Biochemist: What surface does this nanobody cover on its target, an aminoglycoside phosphotransferase from Micromonosporaceae?

Target: MGDLAWRHFPEAREQIADLVCTELQRAIDADRTPQPVDQFEYAVHAVGPLVRELGLVDLDRDLVRRFGLFCRDLLGYTGPDAYDVSYVLGMYVLDGLDGAPVVRAIRQVDPGLIDLVRARYPGMWVEE

Starting nanobody: EVQLVESGGGLVQAGGSLRLSCVASGIDYGLYFMAWYRQPPGNERDWVATIAPKGTYYADSVKGRFTVSRDNAKNTLYLQMNSLEPEDTATYYCWDPLRGIWGQGTLVTVSS

Structural biologist: Mainly helices near the N-terminus, plus an adjoining loop. All structures and binding changes here are computed predictions, not measurements. Numbering runs sequentially along each chain, without an antibody scheme.

Biochemist: In the model, does Y29H+Y32W, in CDR1, tighten or loosen the complex?

Structural biologist: It loosens the modelled complex greatly. Both tyrosines rested against target W6, and binder Y29 hydrogen-bonded to target D3. The variant cannot be placed reliably, and neither mutation can be blamed alone.

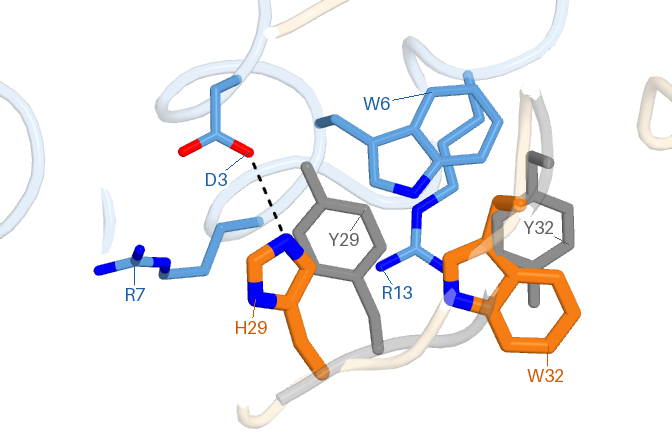
Y29H+Y32W near target D3, W6 and R7, with old side chains gray, new ones orange and target residues blue. Throughout, dashed lines are the polar contacts of just the one model drawn; the text goes by what most predictions agree on, which may be fewer bonds.

Biochemist: Would you anticipate weaker predicted binding from Y29F+Y32K?

Structural biologist: Yes, weaker binding is predicted, with an uncertain pose. Phenylalanine lacks tyrosine's hydroxyl, and lysine replaces a ring beside target W6; either could matter.

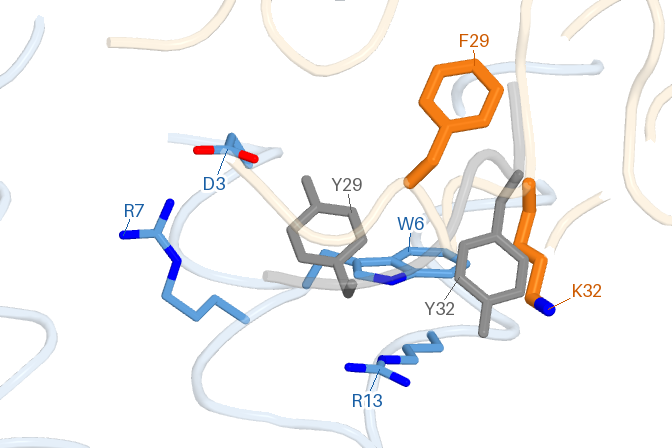
Y29F+Y32K overlaid on the earlier pose, near target D3 and W6.

Biochemist: Is L98Q, in CDR3, likely to reinforce the interaction?

Structural biologist: No, it likely undermines it severely. Leucine nestled among target G2, D3, W6 and Y42. No dependable pose emerges, but glutamine is probably too polar for those aromatic neighbours.

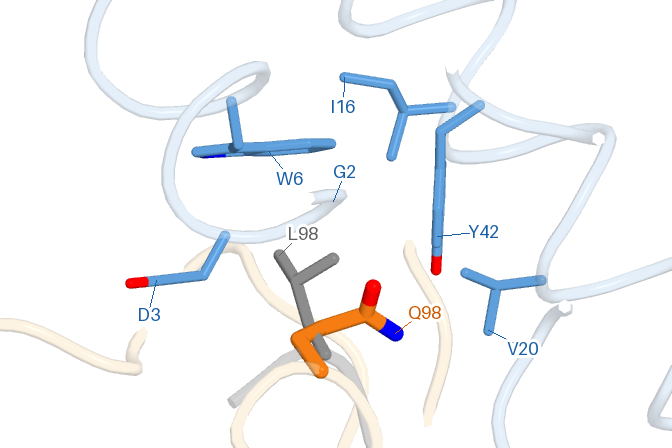
L98Q overlaid on the earlier pose, near target G2, D3, W6 and Y42.

Biochemist: I only have budget for improvements. Does G100R qualify?

Structural biologist: It qualifies; predicted binding rises sharply, making this the working design. Glycine had no lasting contact, whereas arginine reaches from CDR3 to touch target Q39 and hydrogen-bond to the V37 backbone. That apparently outweighs losses elsewhere, including binder Y29's bond to target D3.

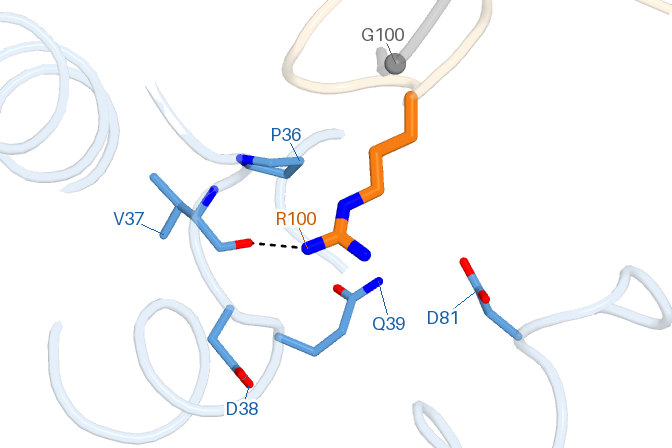
G100R beside target V37, Q39 and D81.

Biochemist: Your verdict on W95R: help, hindrance or neither?

Structural biologist: A major predicted hindrance, leaving the pose unresolved. This CDR3 tryptophan only grazed target P36, so contacts don't explain the loss.

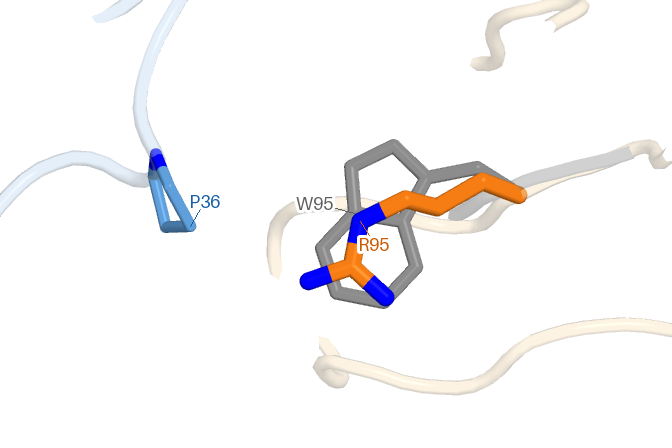
W95R overlaid on the earlier pose, near target P36.

Biochemist: How does F33V affect the bound state?

Structural biologist: It is strongly destabilised in the model. In CDR1, valine keeps phenylalanine's contacts with target A17 and V20 but loses W6. Binder framework residue W47 also leaves target L24 and P34, suggesting a shifted fit.

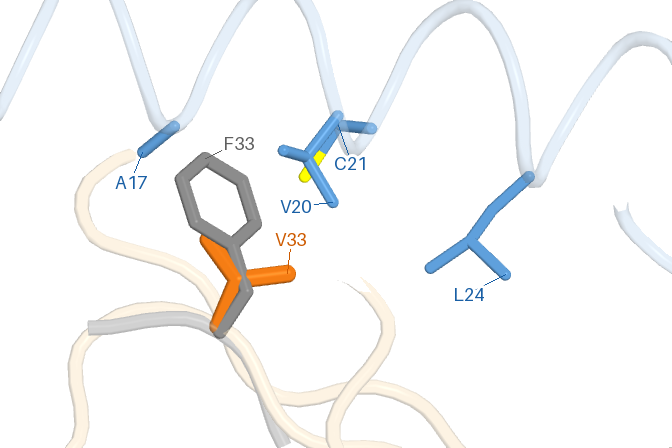
F33V near target A17 and V20, with the old binder overlaid on the new pose.

Biochemist: Does G55R+Y57F, in CDR2, tighten or loosen the predicted complex?

Structural biologist: It tightens the modelled complex, and both mutations carry forward. Arginine adds a hydrogen bond to target Q25 that glycine lacked, while phenylalanine preserves tyrosine's packing against target C21, L24 and I28. Either may contribute.

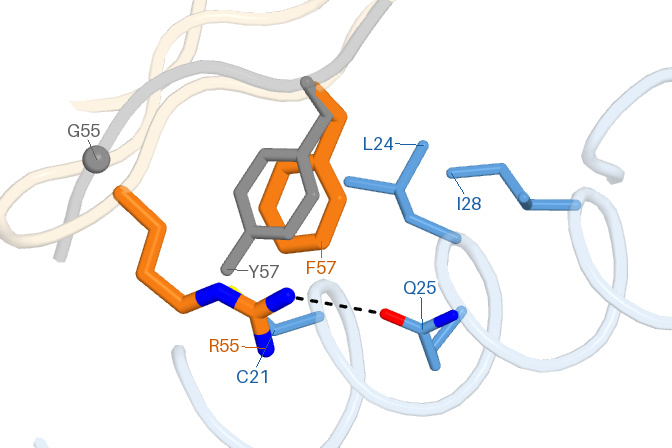
G55R+Y57F beside target C21, L24, Q25 and I28.

Biochemist: Would you expect F57D+L98K to bind less well than that working design?

Structural biologist: Yes, far weaker binding is predicted, with no trustworthy pose. Both mutations introduce charge where nonpolar side chains met the target, around its L24 and W6, which probably suits neither patch.

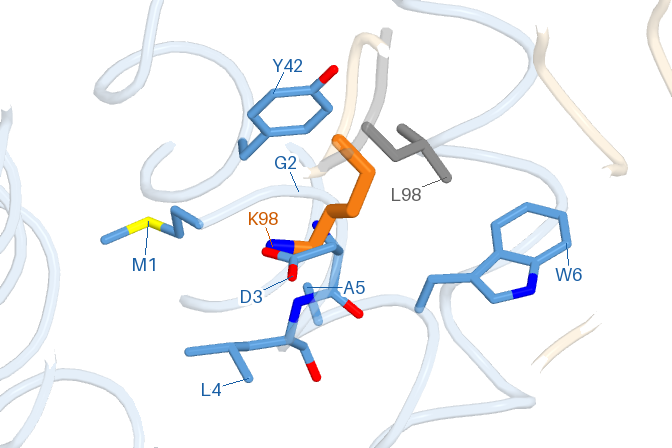
L98K overlaid on the earlier pose, near target D3, W6 and Y42.

Biochemist: Is D28G+R100F likely to reinforce the interaction?

Structural biologist: No, it likely undermines it badly. Glycine removes CDR1's salt bridge to target R7. Binder R100 had also come to pair with target D81; phenylalanine gives up that bridge and the backbone hydrogen bond, leaning on target Q35 and P36 instead. The mutations' costs can't be separated.

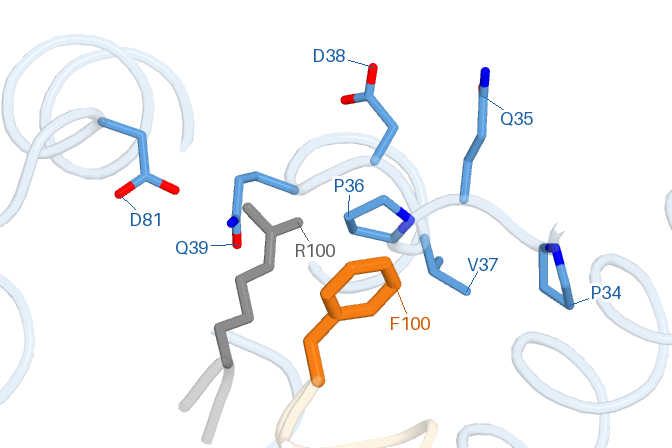
R100F beside target Q35, P36, V37 and D81.

Biochemist: Does Y32V+R100Y earn a place in my budget?

Structural biologist: It doesn't; computed binding goes down. Valine still touches target W6, and the new tyrosine keeps the bond to target V37's backbone. Arginine's contacts with target Q39 and D81 disappear, so the missing charge may matter.

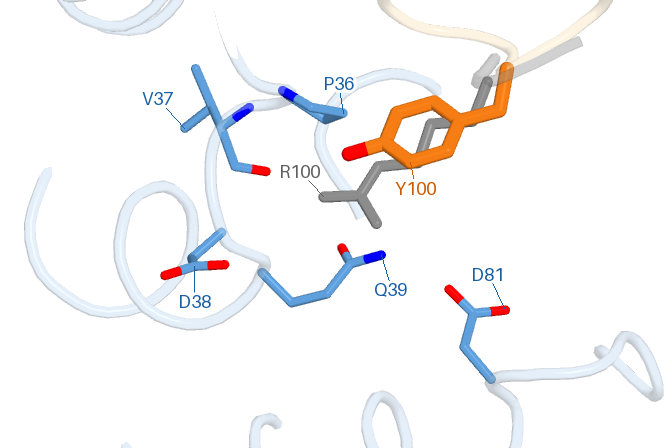
R100Y beside target P36, V37, Q39 and D81.

Biochemist: Is A52H+R100N a help, a hindrance or neither?

Structural biologist: A large hindrance, by prediction. In CDR2, alanine merely brushed target C21; histidine packs there and hydrogen-bonds to target A17's backbone. But asparagine trades arginine's interactions for contact with target P36, possibly outweighing any benefit.

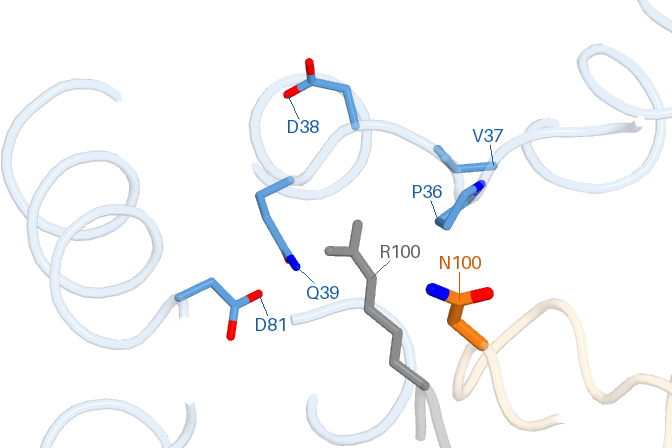
R100N beside target P36, V37, Q39 and D81.

Biochemist: How would you characterise the bound state with F33V+R99A?

Structural biologist: Stabilised in the model, so both mutations join the working design. Valine touches target W6 and V20, leaving target A17 to binder P53. In CDR3, alanine contacts target D3 as arginine did. Binder L98 gains target I16, and binder K54 pairs with target E14. Since F33V alone hurt earlier, context appears important.

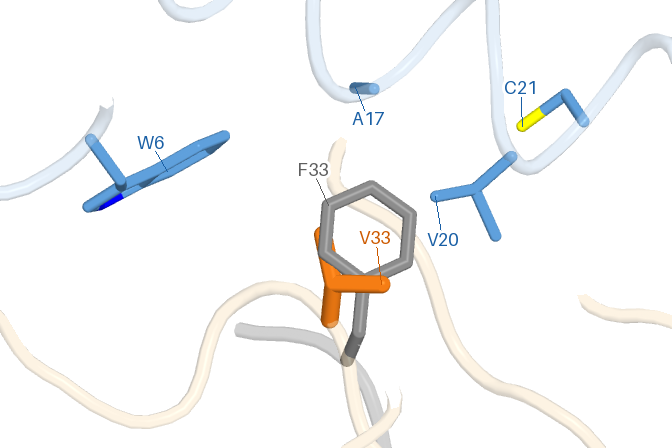
F33V beside target W6, A17 and V20.

Biochemist: Does Y29L tighten or loosen the computed complex?

Structural biologist: Neither; modelled binding is about the same, so tyrosine stays. Leucine loses its contacts with target W6 and R7, and binder D28's salt bridge goes too, suggesting these are dispensable here.

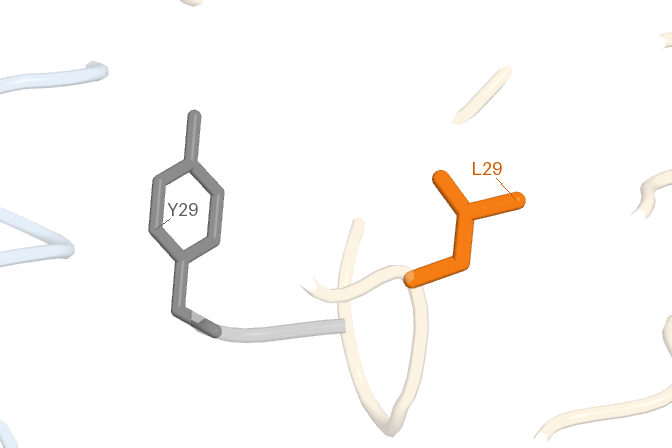
Y29L, with the old binder overlaid on the new pose.

Biochemist: Is R55L expected to bind less well than the working design?

Structural biologist: Yes, much weaker binding is predicted. Leucine's side chain cannot hydrogen-bond to target Q25 as arginine's did, a plausible cause, though the pose is unreliable.

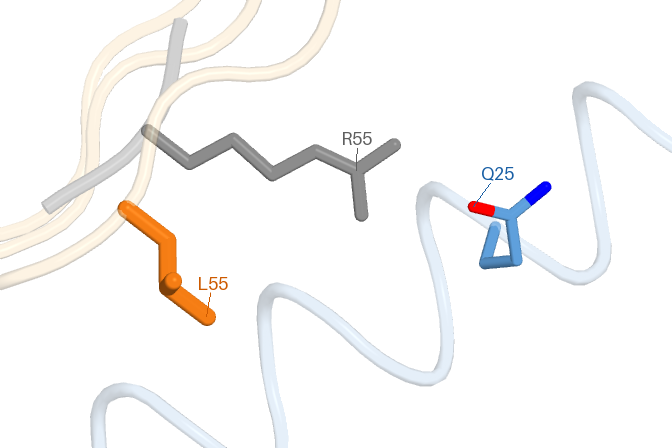
R55L beside target Q25.

Biochemist: Is R55Y likely to reinforce the interaction?

Structural biologist: No, it likely undermines it. Tyrosine only skims target C21 and, despite its hydroxyl, loses the bond to target Q25. Arginine's flexible reach seems useful.

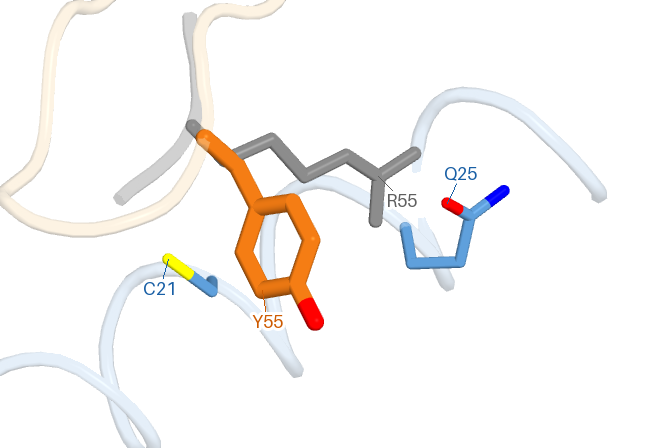
R55Y beside target C21 and Q25.

Biochemist: Does A99R qualify for my budget?

Structural biologist: It doesn't; predicted binding falls steeply. Either residue touches target D3, but with arginine, binder L98 loses its backbone hydrogen bond to that aspartate, and binder R100 leaves target Q39. This reversal isolates alanine's value alongside binder V33: a small side chain may let CDR3 settle better.

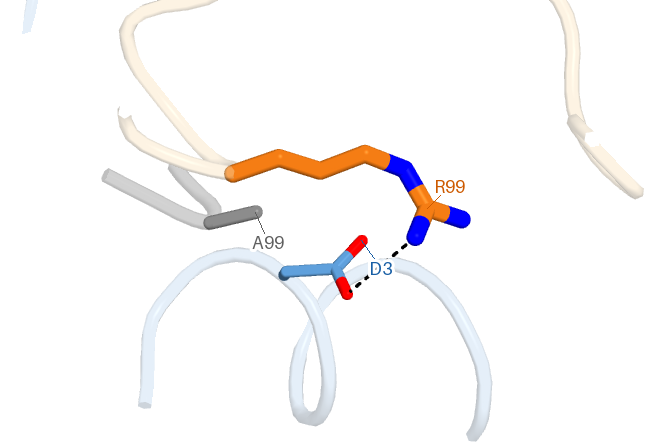
A99R beside target D3.

Biochemist: Which design comes out best overall?

Structural biologist: The one carrying F33V+G55R+Y57F+R99A+G100R. It is predicted to bind far better than the start, with a confidently modelled interface.

Final nanobody: EVQLVESGGGLVQAGGSLRLSCVASGIDYGLYVMAWYRQPPGNERDWVATIAPKRTFYADSVKGRFTVSRDNAKNTLYLQMNSLEPEDTATYYCWDPLARIWGQGTLVTVSS

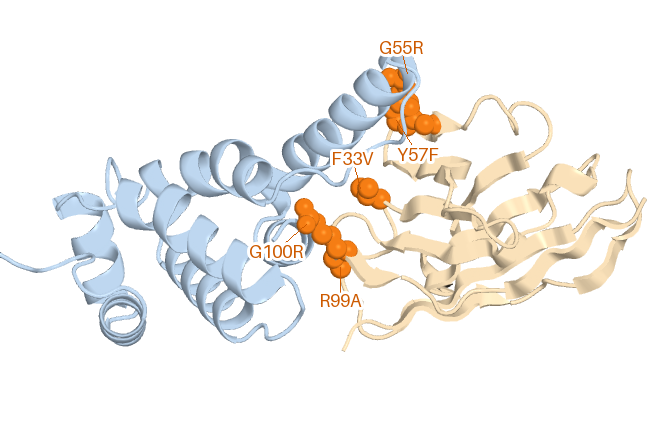
The final complex, with the target pale blue, the binder pale orange and side chains that differ from the start as orange spheres.

Biochemist: So what does this target want from a binder?

Structural biologist: The predictions favor nonpolar packing on its helices: binder L98 against target W6, I16 and Y42, and binder F57 and W47 against target L24 and I28. Around that core they favor long hydrogen-bond donors, with binder R55 reaching target Q25, and binder R100 engaging target V37's backbone and D81's charge. Binder position 99 does better small, at least with valine at 33, and that valine appears in an improvement only together with alanine at 99.

They disfavor polar or charged replacements at binder 98, giving up arginine at 55, and putting one at 95. Variants replacing binder Y32 or R100, or adding charge at 57, also fare worse, though each carries a second mutation that may share the blame.